Nanobody replacements against a DUF2283 domain-containing protein

The target is a DUF2283 domain-containing protein from Chloroflexota.

Target sequence: MAFDAGQGHREEFGRERLQVKIYWQEIRRGQRLVMDADDHEEEIGGVRLNKGVYDAFAKTFGYDPGRAVKGIATLEQAKEFVESLRPWELFEGTQDLTVEEEVRSEPT

Starting nanobody, numbered sequentially along the chain: QLQLVESGGGLVQAGGSMRLSCAASGTDDIAAMGWHRQAPGKQRELVAKIFARYTGYDDSVKGRFTISRDNTKNTVYLQMNSLKVEDTAVYYCAANLKGNGIEPYWGQGTQVTVSS

A model of the two together, with the target as the first chain:
């Protein structure tokens, strides 16, 4: 069945292609970075407001503490830190993916 | 409640193979699953992760280990080939729920011992 163009990706001729999205999503105290494939969501990083500054993290191979930074001055700088680590690359075949420009609203 | 039960560990000679299994029960809201390991005196580390059809591996196991998932049984497998003494560890199954992917649920672990 053809995929609707309203999902932000064009249907590829000749082969079904898995639609993978990477987006920031608003949450109560910050934003989370989500990788979404086939109605499965994986939170691969995030930014949390803490005492007037932002703490950022991104999932990596190995134990978590080596991929976090606390006390970043602005939300935009914190998000830039997370994106610079390209946490979606935990998974093979994802190097060409990009983060959506629009931040999605908090889930209801 | 989500429960994870690992099986398949044991003793194997270097160069050998072993397959671990992890059966998940109690919910259908599982997003990603993976295998972690903890060697004596070391921090637990992610070994392999599967999310939808995407897989990823730590560099130390690439080409030797294969993660797979049977969604009809909510079971994840780790096929370990060309085992080295350095692979000796307790192996833990982990699962992240949909919408809450930071802290996974953990199994009890299964010992893998690779002898020279």
């Amino acid at each position: 069945m053809a995929f609707d163009a309203g999902q932000g990706h064009r249907e590829e001729f000749g082969r079904e292609r898995l639609q993978v999205k990477i987006y920031w999503q608003e949450i109560r105290r910050g934003q989370r970075l989500v990788m979404d494939a086939d109605d499965h969501e994986e939170e691969i990083g995030g930014v949390r407001l803490n005492k007037g500054v932002y703490d950022a993290f991104a999932k990596t191979f190995g134990y978590d503490p080596g991929r976090a930074v606390k006390g970043i001055a602005t939300l935009e700088q914190a998000k830039e830190f997370v994106e610079s680590l390209r946490p979606w690359e935990l998974f093979e075949g994802t190097q060409d993916l990009t983060v959506e420009e629009e931040v999605r609203s908090e889930p209801t | 409640q989500l429960q994870l039960v690992e099986s398949g560990g044991g003793l194997v000679q270097a160069g050998g193979s072993m397959r671990l299994s992890c059966a998940a029960s109690g919910t259908d809201d599982i997003a990603a699953m993976g295998w972690h390991r903890q060697a004596p005196g070391k921090q637990r580390e992610l070994v392999a992760k599967i999310f939808a059809r995407y897989t990823g591996y730590d560099d130390s196991v690439k080409g030797r280990f294969t993660i797979s998932r049977d969604n009809t049984k909510n079971t994840v497998y780790l096929q370990m080939n060309s085992l080295k003494v350095e692979d000796t560890a307790v192996y833990y199954c982990a699962a992240n729920l949909k919408g809450n992917g930071i802290e996974p649920y953990w199994g009890q672990g299964t010992q893998v011992t690779v002898s020279s």

All structures and binding effects described here are computed, not measured.

Trial 1. What does F51Y, in the binder's CDR2, do to the starting design?

Result: It is predicted to weaken binding. F51 lies against target residues M35, A37, H40, E41, E42 and F91. The tyrosine variant cannot be placed reliably, so its contacts are unknown, but this enclosed site may lack room for an added hydroxyl.

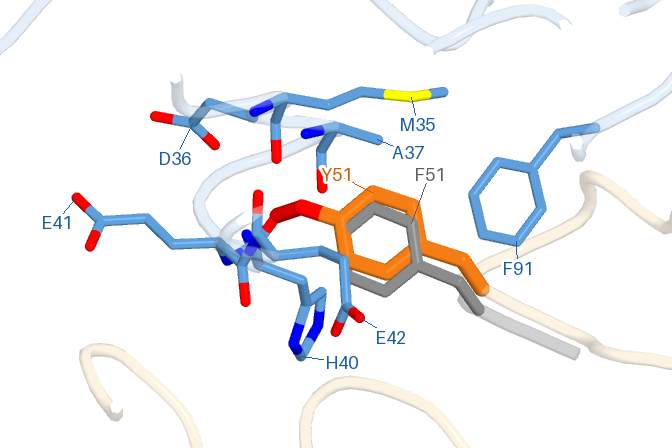
F51Y near target M35, A37, H40, E42 and F91, with the old side chain gray, the new one orange and target residues blue. Dashes in these pictures mark polar contacts in a single prediction; the text goes by what most predictions agree on, which may be fewer bonds.

Trial 2. How does N96R in CDR3 fare?

Result: Predicted affinity is lower. N96 only grazes target E42 and K59, and the variant yields no dependable model of the complex. Arginine's bulk, or its positive charge near K59, could be responsible.

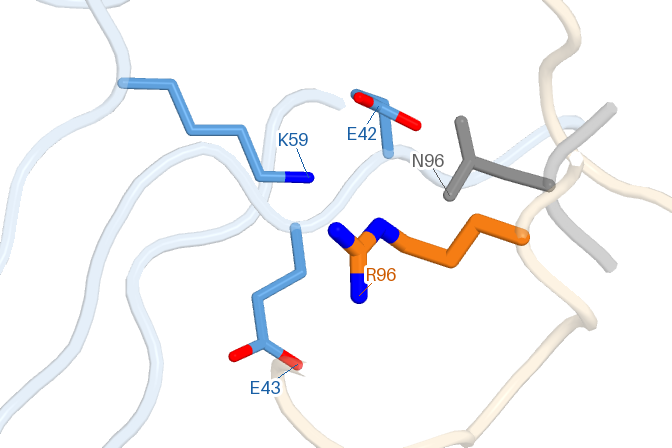
N96R beside target E42, E43 and K59.

Trial 3. What happens with R53T in CDR2?

Result: Predicted affinity is about the same, and the start remains the running best. R53 rests on target L18, whereas threonine just brushes E16, R17 and L18. The arginine's contact seems to contribute little.

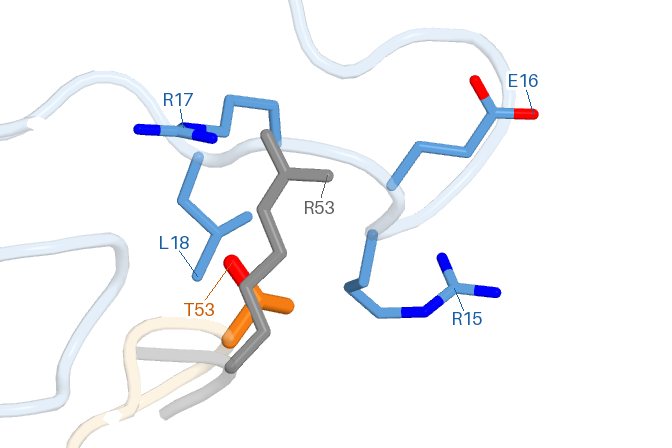
R53T beside target R15, E16, R17 and L18.

Trial 4. What follows from G56S, also in CDR2?

Result: The variant is predicted to bind far more weakly. G56 makes only faint contact with target F61, L90, F91 and E92. No trustworthy structure emerges with serine, but glycine may permit a close approach or backbone shape that a side chain prevents.

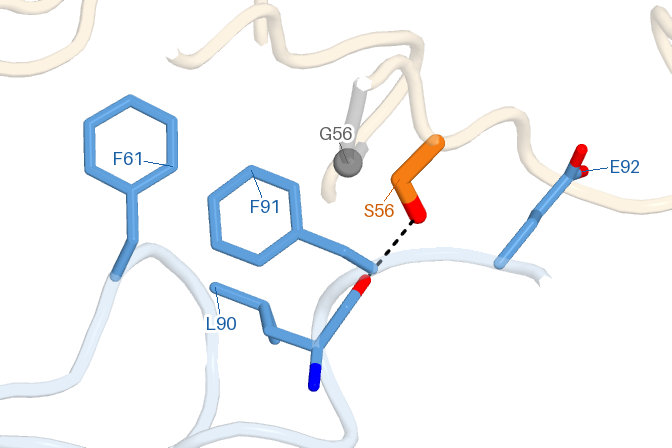
G56S among target F61, L90, F91 and E92.

Trial 5. How does R53K, which keeps the positive charge, compare?

Result: Predicted binding is essentially unchanged, and R53 stays. Lysine gives up the contact with target L18 and scarcely reaches E16. Taken with threonine, this suggests a tolerant position where charge matters little.

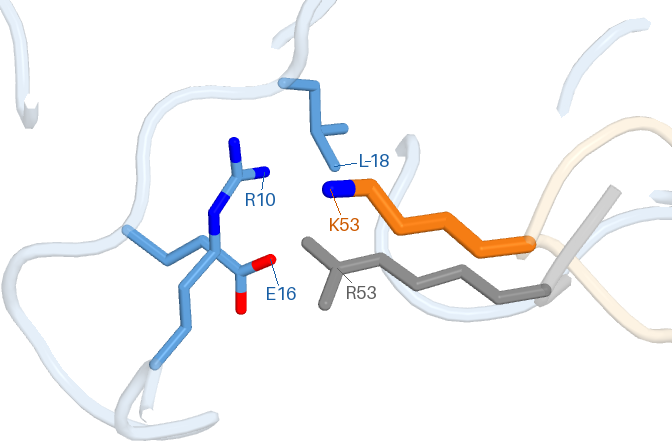
R53K near target R10, E16 and L18.

Trial 6. What does the hydrophobic replacement G56I do?

Result: It is predicted to weaken binding greatly. Target F61, L90 and F91 look like good partners for isoleucine, yet the variant has no reliable placement. Polar and hydrophobic side chains fare alike here, pointing to space or backbone shape as the constraint.

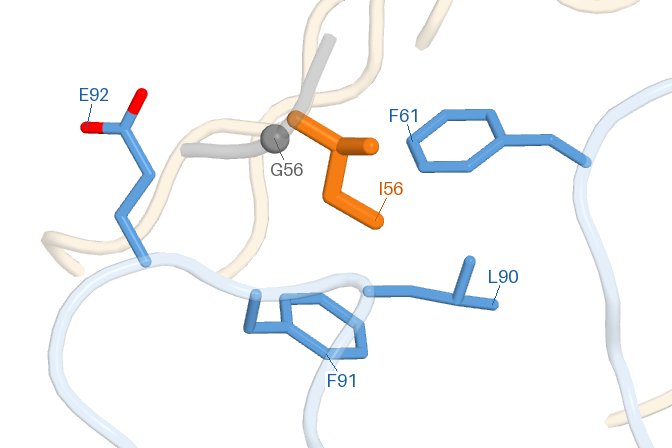
G56I among target F61, L90, F91 and E92.

Trial 7. What is the effect of F51L?

Result: The variant is predicted to bind more tightly and becomes the running best. Leucine keeps target M35, A37, H40, E42 and F91, losing only E41. Elsewhere, binder A32 and N96 settle against target E42, and binder A52 against target A37, although binder G101 loses its backbone hydrogen bond to target K59. A hydrophobic side chain smaller than phenylalanine or tyrosine may let its neighbours draw closer.

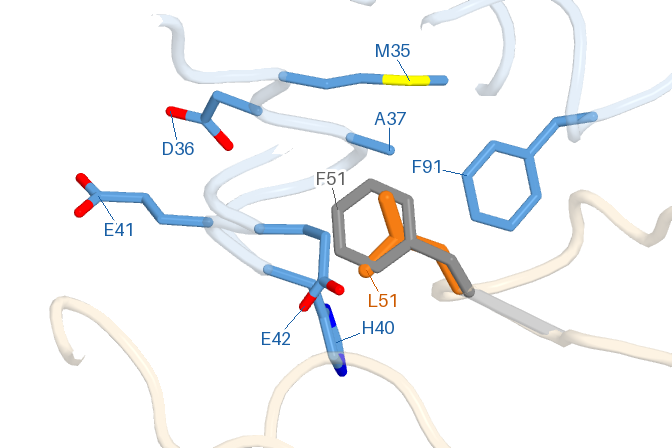
F51L among target M35, A37, H40, E41, E42 and F91.

Trial 8. With L51 in place, what comes of Y54L in CDR2?

Result: Predicted affinity is higher, and the replacement is carried forward. Tyrosine contacts target V20, A37, F91 and T94, while leucine meets L18 and F91. Leucine probably fits these hydrophobic residues better, even though it has fewer partners.

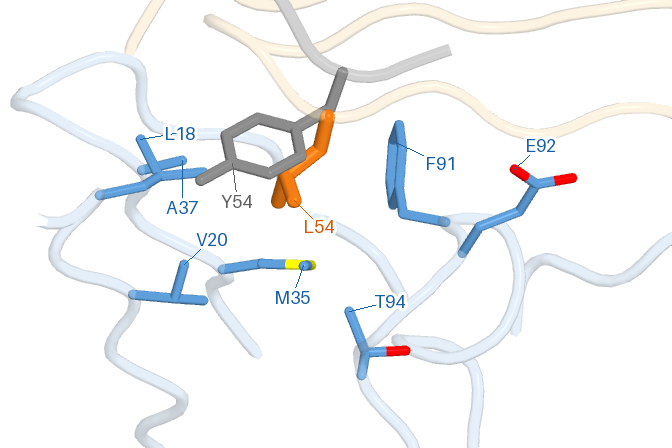
Y54L near target L18, V20, A37, F91 and T94.

Trial 9. How does the running best respond to A32S in CDR1?

Result: The replacement is predicted to strengthen binding and is kept. Alanine simply lies against target E42, whereas serine forms a hydrogen bond with it, and binder A31 gains contact with target H40. A small hydroxyl donor is a natural partner for a carboxylate, which likely explains the gain.

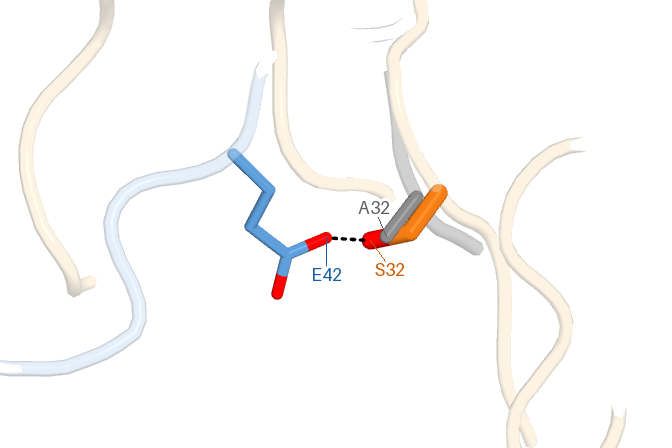
A32S beside target E42.

Trial 10. What does I102F do in CDR3?

Result: Predicted affinity hardly moves, so I102 stays. Isoleucine touches target E43, F57 and K59. Phenylalanine keeps these and adds I44, G45, A58 and P65, plus a backbone hydrogen bond to K59. The contacts do not explain why this wider footprint brings no gain.

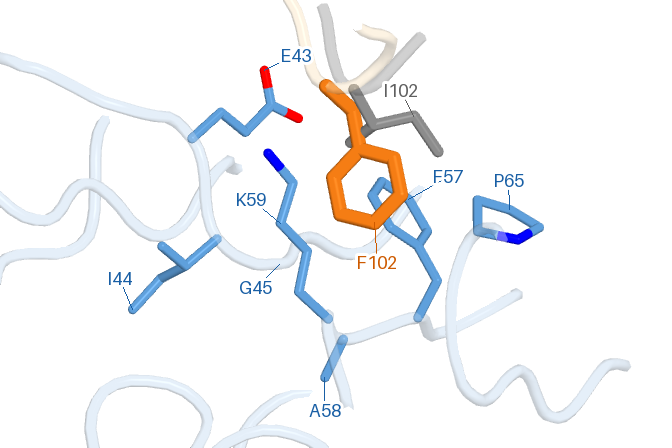
I102F near target E43, I44, G45, F57, A58, K59 and P65.

Trial 11. What happens with L54V?

Result: The variant is predicted to bind much more weakly. Valine holds target F91 but loses L18. Binder Y57 gains contact with target E92, while the hydrogen bond from binder H36 and the salt bridge from binder R44, both to target D64, disappear. Valine may be too short to span the hydrophobic patch, shifting how the nanobody sits.

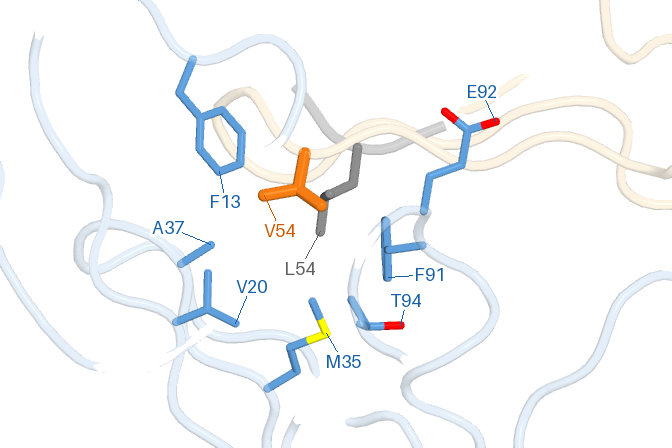
L54V near target V20, M35, A37, F91 and E92.

Trial 12. How does S32V fare?

Result: Predicted affinity is far lower. Valine touches target E42 but cannot replace serine's hydrogen bond. Binder R44, N96 and K98 also lose their respective interactions with target D64, E42 and H40. A branched, nonpolar side chain probably crowds the carboxylate in a way that alanine and serine do not.

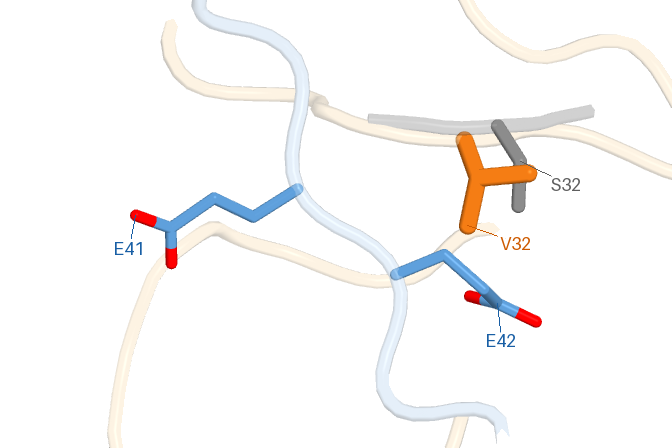
S32V beside target E41 and E42.

Trial 13. What does A31N, next door in CDR1, bring?

Result: It is predicted to weaken binding. Asparagine keeps alanine's contact with target H40 and reaches E41, hydrogen bonding to its backbone. However, binder N96 and K98 part from target E42 and H40, and binder G99 loses its backbone hydrogen bond to target R32. The new bond apparently fails to repay these CDR3 losses.

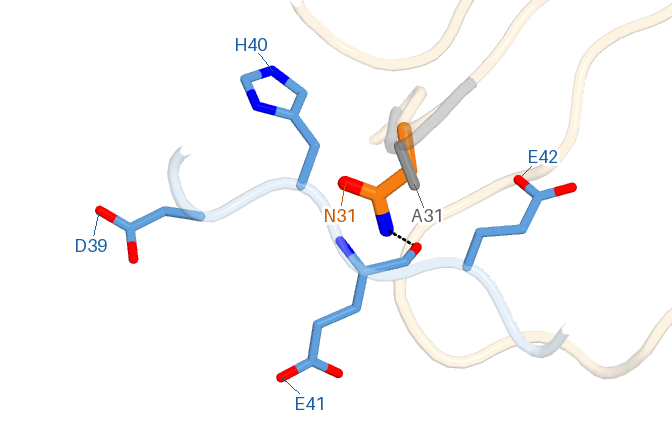
A31N near target D39, H40, E41 and E42.

Trial 14. What happens when A31Q in CDR1 is combined with K49N in CDR2?

Result: The pair is predicted to strengthen binding, and both join the running best. Q31 trades alanine's contact with target H40 for E41, hydrogen bonding to its backbone. K49 has a salt bridge with target E42 but sits near the like charge of target K59; N49 has neither, stays against target F91 and hydrogen bonds to the backbone of target L90.

Binder L51 and K98 gain contact with target E41, and binder L54 with target V20, while the same CDR3 interactions are lost as with A31N. The new bonds, added packing and relief of repulsion may all help, but neither replacement is tested alone, so the credit cannot be assigned.

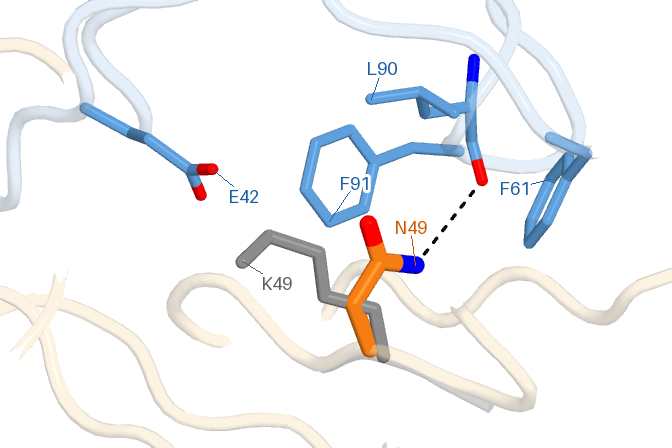
K49N near target E42, F61, L90 and F91.

Trial 15. What do A52S and L54R do together in CDR2?

Result: This variant is predicted to bind more weakly. S52 keeps alanine's contacts with target A37 and H40 and adds a hydrogen bond to D38. R54 retains target V20 and F91 but loses L18, and binder N49 loses its bond to target L90. A charge in the hydrophobic patch is a plausible cause, though the two effects cannot be separated.

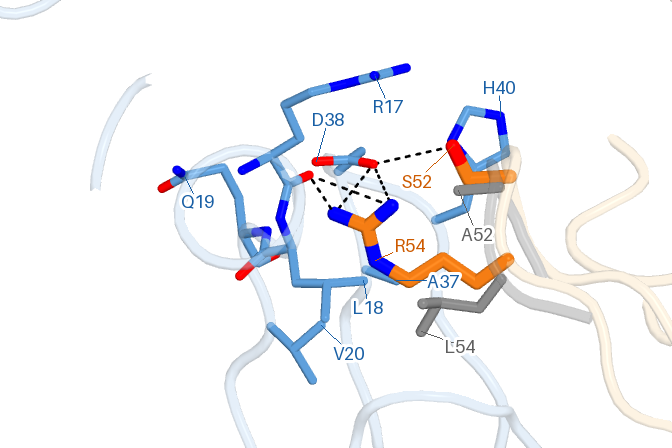
A52S and L54R near target L18, V20, A37, D38 and H40.

Trial 16. What is the effect of G56Y?

Result: Predicted affinity is much lower. Tyrosine presses against target F61, L90 and F91, which glycine only skims, and binder K62 gains a salt bridge with target E92. Yet binder R44 loses its packing and salt bridge with target D64, and binder N49 its bond to target L90. The ring may wedge the surfaces apart, consistent with serine and isoleucine faring poorly here too.

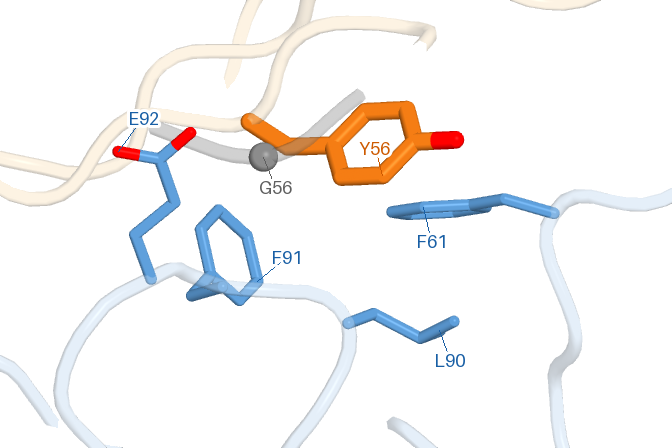
G56Y among target F61, L90, F91 and E92.

The best design overall is that of trial 14. It carries A31Q, A32S, K49N, F51L and Y54L, has a confidently modelled interface, and is predicted to bind far more tightly than the start.

Its sequence: QLQLVESGGGLVQAGGSMRLSCAASGTDDIQSMGWHRQAPGKQRELVANILARLTGYDDSVKGRFTISRDNTKNTVYLQMNSLKVEDTAVYYCAANLKGNGIEPYWGQGTQVTVSS

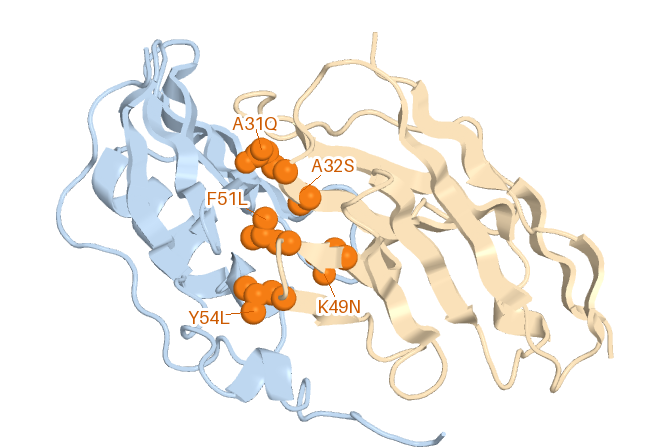
The whole final complex, with the target pale blue, the binder pale orange and side chains that differ from the start as orange spheres.

Against this target, the predictions favor an interface centred on CDR2. They prefer leucine at binder position 51, against target M35, A37 and F91, and at 54, spanning target L18, V20 and F91, with glycine at 56. Around this core they favor neutral hydrogen bonders: serine at 32 for target E42 and, as a pair, glutamine at 31 and asparagine at 49 for the target backbone at E41 and L90.

In the model, further support comes from binder T55 bonding backbone to backbone with target E92, and from the framework, where binder L46 meets target F61 and L90 and binder H36 and R44 hold target D64. These binder positions are not varied, while 53 and 102 tolerate the replacements tried.

The predictions argue against a side chain at binder position 56, aromatic rings at 51 or 54, valine at 32 or 54, asparagine at 31 and arginine at 96. They favor a good fit across the whole interface over simply adding contacts at one position.